The target is human myoferlin.

Target sequence: IDPFTADAGHTEFTDEVYQNESRYPGGDWKPAEDTYTDANGDKAASPSELTCPPGWEWEDDAWSYDINRAVDEKGWEYGITIPPDHKPKSWVAAEKMYHTHRRRRLVRKRKKDLTQTASSTAR

Starting binder: GMNLTIPELKVVQGALFRAQIDTYMEIDVETNSKTLRELKALARNLTSARKKVDAEIEKKEREAQ

Predicted structure:
Amino acid sequence: IDPFTADAGHTEFTDEVYQNESRYPGGDWKPAEDTYTDANGDKAASPSELTCPPGWEWEDDAWSYDINRAVDEKGWEYGITIPPDHKPKSWVAAEKMYHTHRRRRLVRKRKKDLTQTASSTAR
Amino acid sequence: GMNLTIPELKVVQGALFRAQIDTYMEIDVETNSKTLRELKALARNLTSARKKVDAEIEKKEREAQ
Repeated sequence: IDPFTADAGHTEFTDEVYQNESRYPGGDWKPAEDTYTDANGDKAASPSELTCPPGWEWEDDAWSYDINRAVDEKGWEYGITIPPDHKPKSWVAAEKMYHTHRRRRLVRKRKKDLTQTASSTAR
Repeated sequence: GMNLTIPELKVVQGALFRAQIDTYMEIDVETNSKTLRELKALARNLTSARKKVDAEIEKKEREAQ
């Protein structure tokens, strides 16, 4: 990683959360038991619960779907889960009737409040 | 008549879930029209059976509270 890019990371950050849905094969999609997760499939806070950390402010006005991935036109990627498993082994962009899990990535950028950071550094 | 317990019904439910997945995978690659019609009929029966098992589990869980 470029050291200059690492410094930019200290002043900018992209938060992410995955929205998950599940279904019986051939059925309608419904929110999964863990509706919001991190990339590993572990339960995470919903977008409405995520507040900007102290010393930071949101750069983006809202959460948006990341379509710059191997996903369909609405941002979904598809897999198979068979209870008690809750995580697919792999993800694909094309929905099939036998897919039982889908997720999409929401992102929101924040930036460091440099005026407050400058004040803290002065002490 | 036969009266399945909640644990037995859940085993049946899981078997039906897997059978639904397998049947839809077969449908996705099947090209023979007669076989495809038979697979689709099986898929409908699996869905119907799974829904009945779901309903029975809900009934028994409600009665057990």

Every structure and outcome here is a computed prediction, and none has been checked by experiment.

## Mutant 1: positions 21 and 25

We begin with I21S and M25F, and the predicted effect is strongly negative. On the binder's first helix, I21 sits against target P25, I82 and T100, while M25 touches target Y98. The mutant has no reliable docked position. A small, polar serine probably covers that surface poorly, and a rigid ring may fit less well than methionine. We keep the starting design as the current lead.

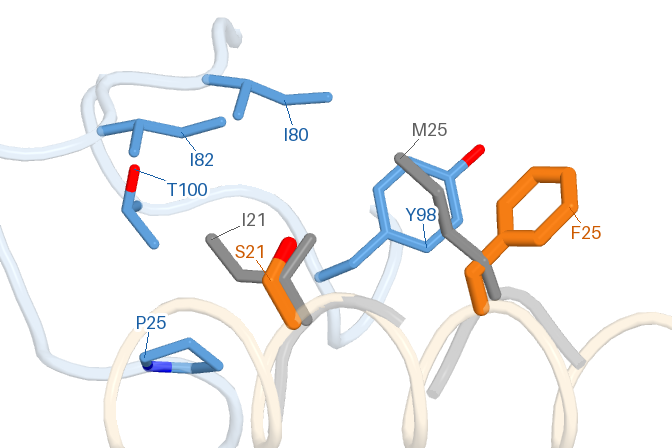
I21S and M25F near target P25, I82, Y98 and T100, with old side chains in gray, new ones in orange and target residues in blue. These views use one predicted model apiece and draw its polar contacts as dashes; a bond that most other predictions lack is treated as absent in the text.

## Mutant 2: positions 17 and 24

With F17N and Y24R, we expect a far weaker binder. Binder F17 lies against target Y24, P25, I82, P83 and T100, and the binder's own Y24 meets target P25, G26, M97 and Y98. Both rings give way to polar groups, plausibly a poor match for these largely nonpolar surfaces, and no convincing complex emerges.

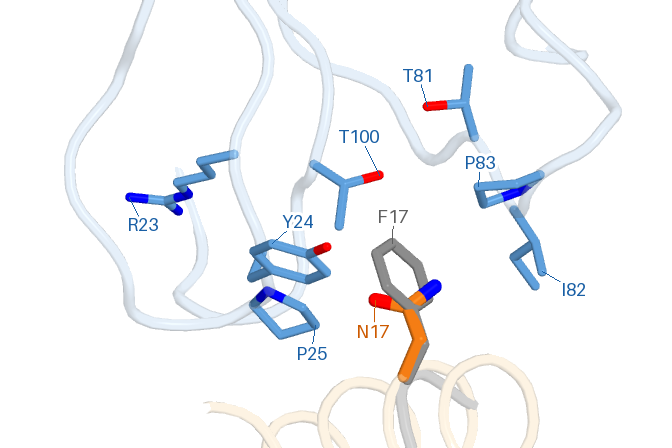
F17N laid onto the earlier design's pose, near target Y24, P25, I82 and P83.

## Mutant 3: positions 18 and 25

The pair R18W and M25Y is computed to be highly unfavorable. In the current lead, R18 rests on target I82 and M25 on target Y98. Bulky aromatics may be harder to accommodate than these flexible chains, but the mutant's placement is too uncertain to show a clash.

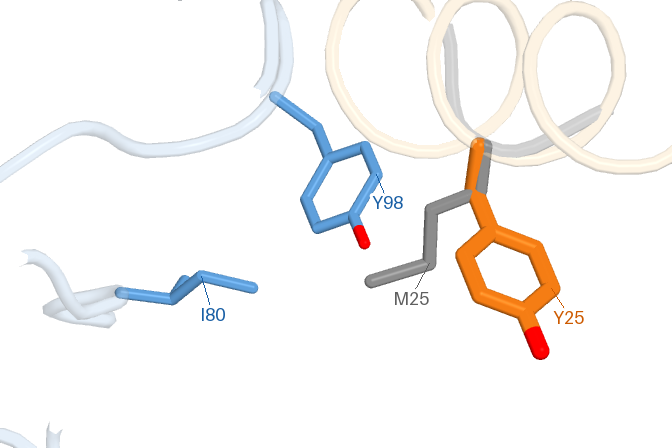
M25Y beside target I80 and Y98.

## Mutant 4: positions 18, 28 and 50

Combining R18K, D28Q and R50N gives what is expected to be a weaker binder. K18 only grazes target I82. Q28 still touches target K96 but loses the aspartate's salt bridge to it and the contact with Y98. On the second helix, N50 stays against target Y24.

Elsewhere, binder F17 lets go of I82, Q13 reaches target P83, and K51 and D54 engage target Y24. These gains apparently fail to offset the losses, of which the salt bridge is a plausible contributor.

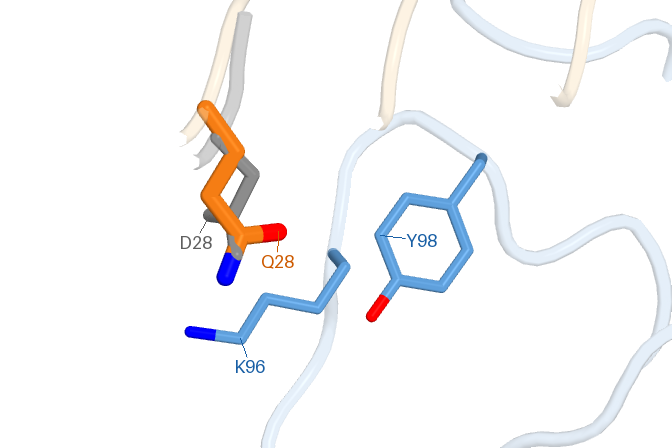
D28Q beside target K96 and Y98.

## Mutant 5: positions 25 and 28

For M25Q and D28G, the predicted effect is sharply negative. Glutamine puts a polar amide where methionine met target Y98. Glycine removes the charge that paired with target K96 and also tends to destabilize helices. Either could explain why the binder finds no dependable position.

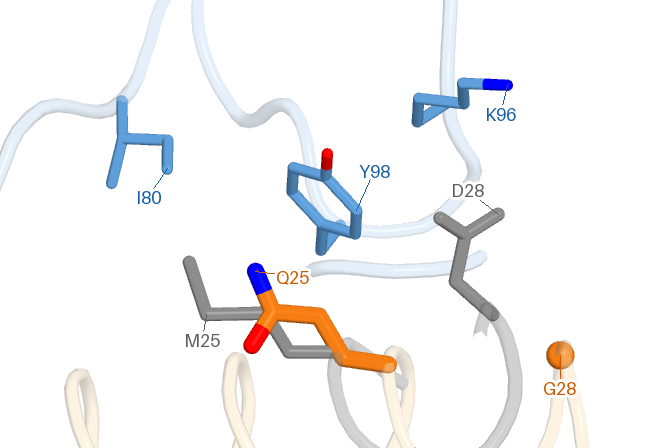
M25Q and D28G near target I80, K96 and Y98.

## Mutant 6: positions 17, 18, 45 and 50

Next come F17M, R18Q, N45A and R50Q, together computed to be favorable. M17 keeps target Y24, I82 and P83, though it gives up P25 and T100. Q18 stays on target I82, Q50 stays on target Y24, and position 45 has no lasting contact before or after.

The contacts do not explain the gain. Methionine's flexibility, the lower positive charge or alanine's preference for helices might contribute. All four substitutions pass into the current lead.

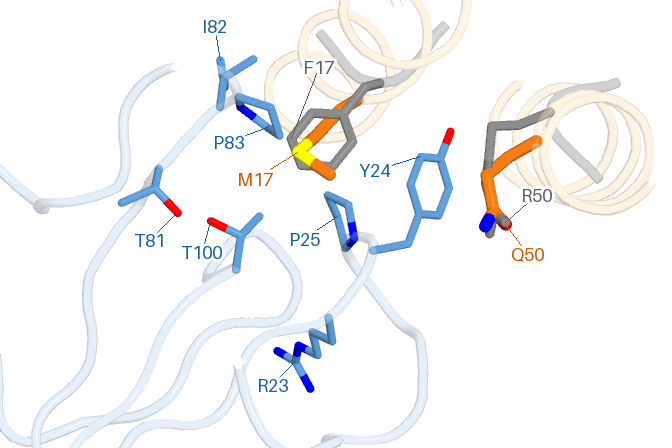
F17M and R50Q near target Y24, P25, I82 and P83.

## Mutant 7: positions 20, 21 and 50

Adding Q20R, I21V and Q50E is expected to make a much weaker binder. In the current lead, Q20 touches target Y24 and P25, Q50 touches target Y24, and I21 reaches target P25, I80, I82 and T100. The mutant shortens that isoleucine and places two charges by the target's tyrosine, where they may be costly to bury. It cannot be docked with confidence.

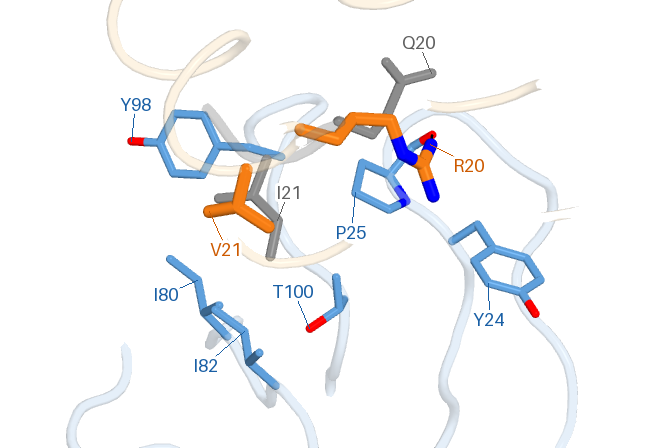
I21V and Q20R near target Y24, P25, I80 and I82.

## Mutant 8: positions 19 and 21

Now we pair A19E with I21V, and the predicted effect is positive. V21 holds target I80 and I82 while releasing P25 and T100. Position 19 stays clear of the target. Binder Q13 gains target P83 and binder K51 gains target Y24, suggesting a small shift in seating.

Valine is therefore acceptable at 21, which points to Q20R, Q50E or the combination as the trouble in the previous mutant. Both substitutions join the current lead.

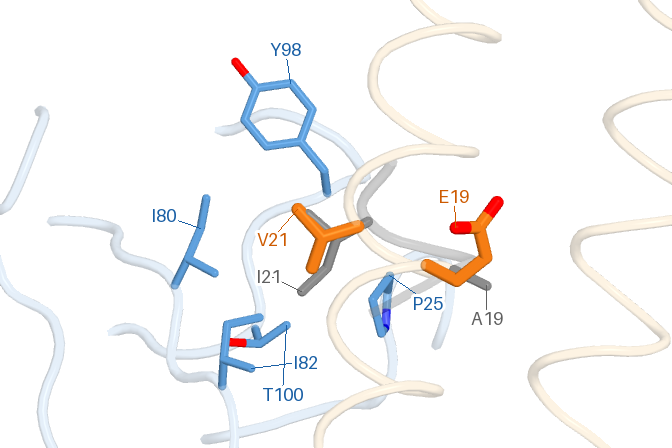
I21V and A19E, with target P25, I80, I82 and T100.

## Mutant 9: positions 24, 28 and 54

Y24N, D28H and D54T come out as very unfavorable in the computation. They remove the ring lying on target P25, G26, M97 and Y98, the salt bridge to target K96, and the aspartate that hydrogen-bonds to target Y24. No reliable complex forms, perhaps because several anchors go at once.

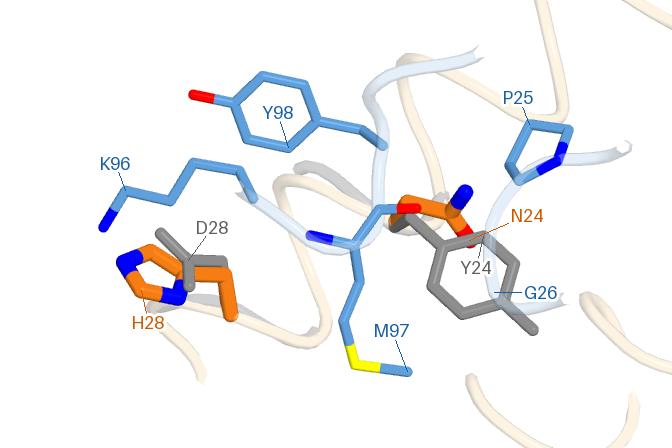
Y24N and D28H laid onto the earlier design's pose, near target P25, G26, K96, M97 and Y98.

## Mutant 10: positions 18, 24, 51 and 54

A weaker binder is expected from Q18K, Y24L, K51R and D54Y. K18 remains on target I82, and L24 keeps target P25, M97 and Y98 but misses G26. R51 and Y54 both lose hold of target Y24, taking away a hydrogen bond. Binder Q20 picks up that tyrosine and V21 picks up target P25, while Q13 leaves P83. Leucine seems to do part of tyrosine's job, and the loosened second helix may share the blame.

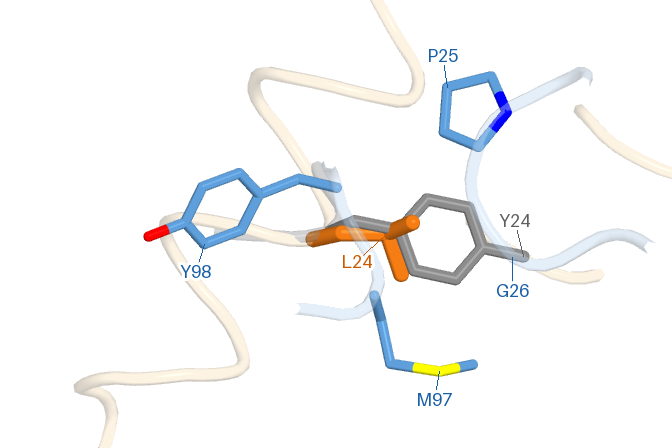
Y24L beside target P25, G26, M97 and Y98.

## Mutant 11: positions 20, 38 and 46

With Q20V, E38R and L46I, we have a binder that is expected to be stronger. V20 touches target P25 as glutamine did, and a compact nonpolar group plausibly suits the proline ring better. Positions 38 and 46, on the second helix, make no persistent target contact, though they could act indirectly. Binder M17 loses target Y24 and V21 loses target I82, so the gain is not a matter of added contacts. We carry all three forward into the current lead.

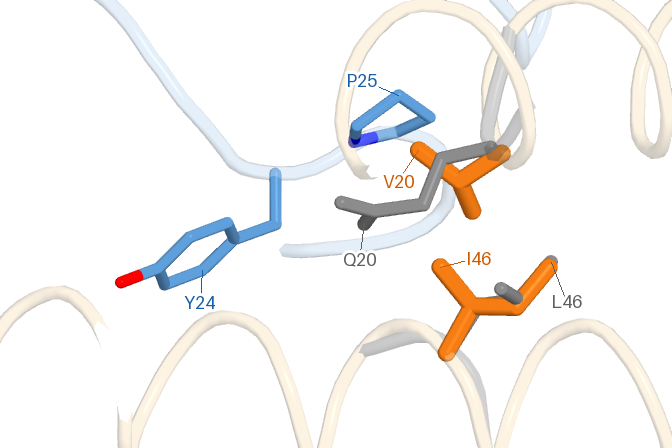
Q20V and L46I, with target Y24 and P25.

## Mutant 12: positions 17, 18, 51 and 54

The predicted effect of M17N, Q18F, K51E and D54T is heavily negative. Asparagine replaces the methionine on target P25, I82 and P83, and a ring replaces the glutamine on I82. Beside target Y24, binder position 51 reverses charge and 54 loses its hydrogen-bonding carboxylate. As with the earlier N17 mutant, the docking is unreliable, consistent with a need for nonpolar character at 17.

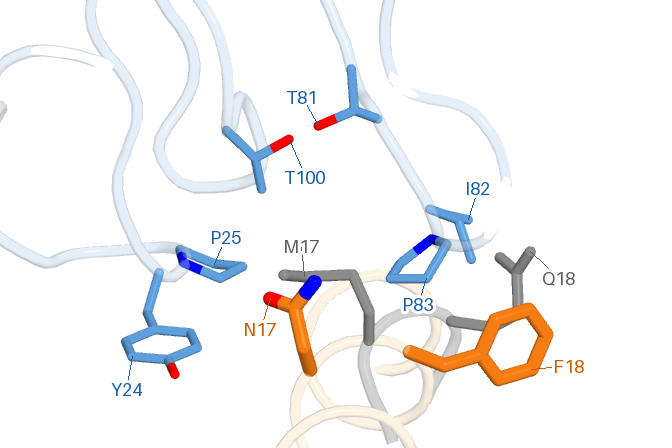
M17N and Q18F near target P25, I82 and P83.

## Mutant 13: positions 13, 14, 24 and 25

Q13S, G14P, Y24F and M25F are computed to be deeply unfavorable, with no trustworthy placement. Serine shortens the side chain that reaches target P83. G14 only brushes target I82 and P83, but proline there could kink the helix. Binder Y24 loses its hydroxyl, and a ring replaces methionine against target Y98. Amid so much change, we cannot tell whether the hydroxyl matters.

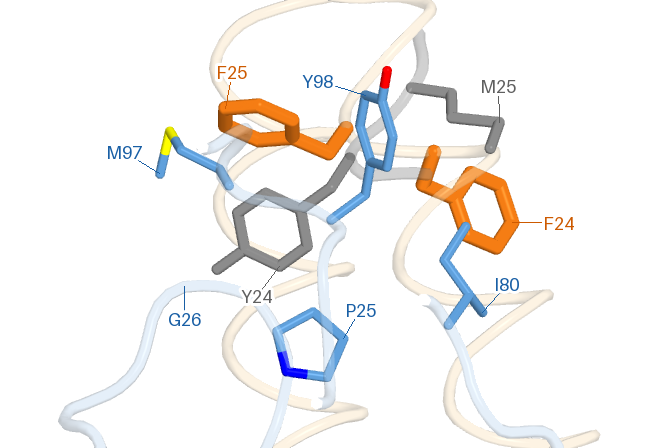
Y24F and M25F laid onto the earlier design's pose, near target P25, G26, M97 and Y98.

## Mutant 14: positions 13 and 20

When we make Q13A and V20I, the predicted effect is negative. A13 no longer reaches target P83. I20 still rests on target P25, but binder T47 loses its contact with target Y24. The shortened side chain at 13 may be responsible, or the larger isoleucine may nudge the second helix away.

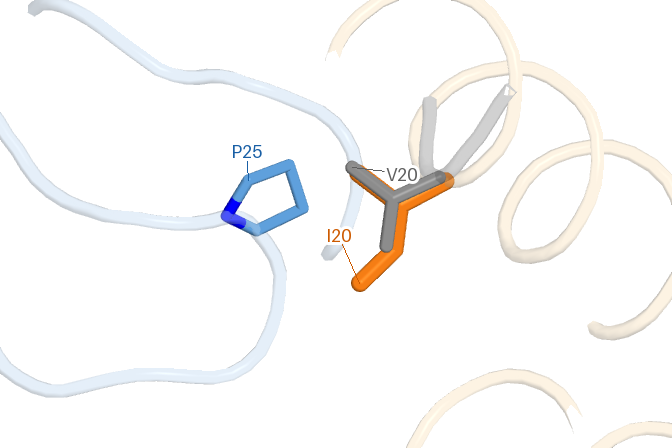
V20I beside target P25.

## Mutant 15: positions 20, 21, 25 and 54

V20T, V21S, M25T and D54A should, by prediction, give a far weaker binder. The first three put small hydroxyl-bearing residues where nonpolar ones met target P25, I80 and Y98, respectively. Alanine cannot supply the hydrogen bond to target Y24. The binder has no well-defined position, probably because so much of its hydrophobic face is gone.

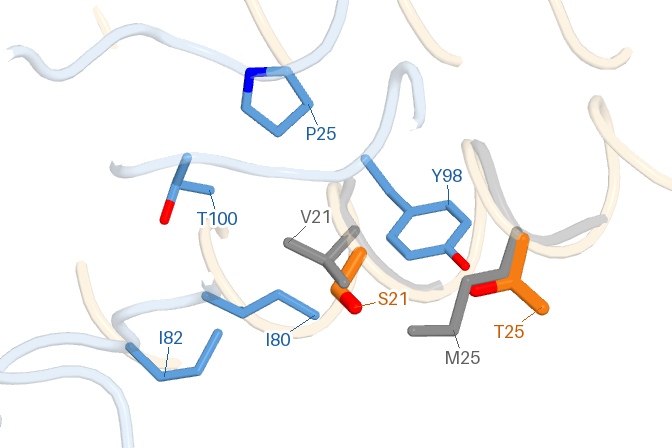
V21S and M25T laid onto the earlier design's pose, near target P25, I80, I82 and Y98.

## Mutant 16: positions 2, 17, 18 and 22

Taken together, M2L, M17I, Q18R and D22H are computed to be markedly unfavorable. I17 keeps target P83 and gains target Y24, but loses P25 and I82. R18 stays on I82 and adds a hydrogen bond to the P83 backbone. Positions 2 and 22 remain out of steady contact.

Binder D28 gains packing against target K96, while Q13 loses P83 and K51 loses target Y24. Isoleucine's branched shape may fit less well than methionine, and a new hydrogen bond does not rescue the design.

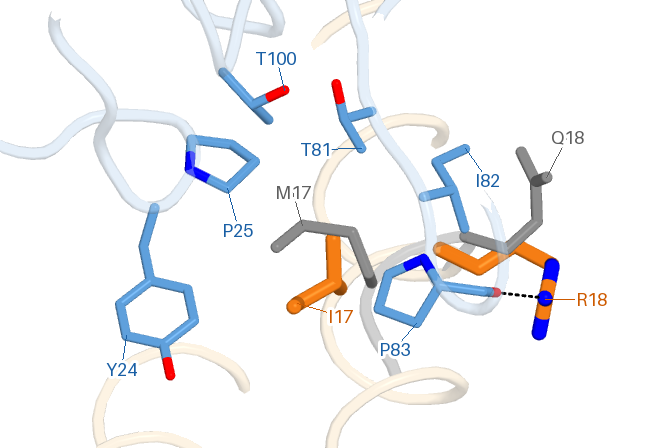
M17I and Q18R near target Y24, P25, I82 and P83.

## Mutant 17: positions 21, 25, 50 and 51

For V21A, M25Y, Q50K and K51R, the computation returns a strongly negative effect. Alanine trims the side chain on target I80, tyrosine adds bulk against target Y98, and two residues touching target Y24 change. No credible complex results. Every mutant replacing M25 has fared this way, though each carries other substitutions too.

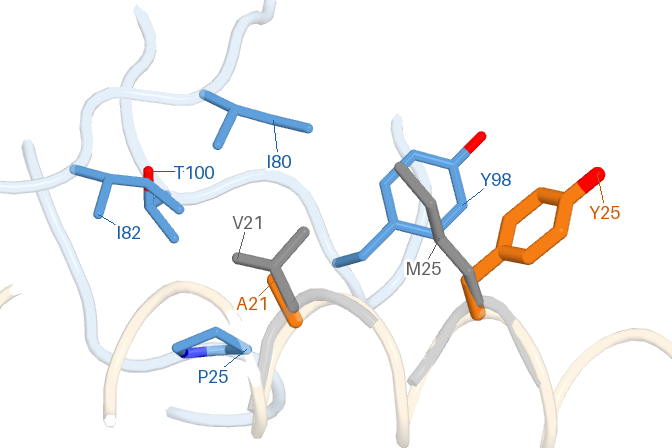
V21A and M25Y near target I80, I82 and Y98.

## What the target wants

The best design overall is mutant 11, which combines F17M, R18Q, A19E, Q20V, I21V, E38R, N45A, L46I and R50Q. It is expected to be a much stronger binder than the starting design, and its interface is modelled with confidence.

Final binder: GMNLTIPELKVVQGALMQEVVDTYMEIDVETNSKTLRRLKALARAITSAQKKVDAEIEKKEREAQ

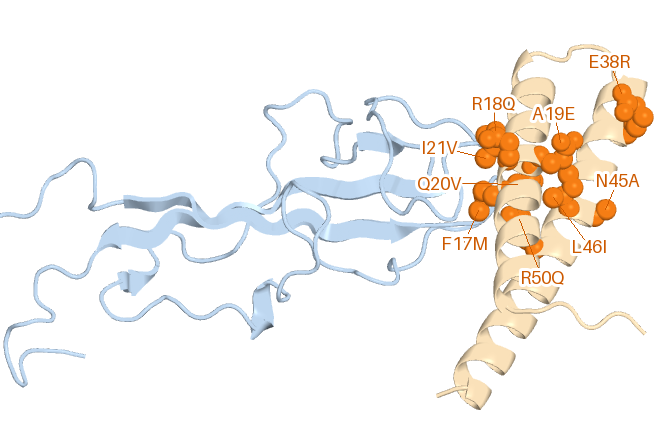
The whole final complex, with the target in pale blue, the binder in pale orange and side chains that differ from the start as orange spheres.

The predictions favor a largely nonpolar face on the first helix, set against the target's loops. They favor flexible M17 on target P25, I82 and P83, compact valines at 20 and 21 on P25 and I80, aromatic Y24 across target P25, G26, M97 and Y98, and M25 on Y98. Around this face, they favor glutamines at 13 and 18, reaching target P83 and I82, and a negative charge at 28 to pair with target K96. On the second helix, T47, Q50 and K51 gather around target Y24, with D54 providing a hydrogen bond.

They disfavor small polar residues at 17, 21, 24 and 25, aromatics at 18 or 25, proline at 14, and loss of the aspartates at 28 and 54. Because every mutant combines substitutions, these preferences are inferred from patterns, and none is established for a single position alone.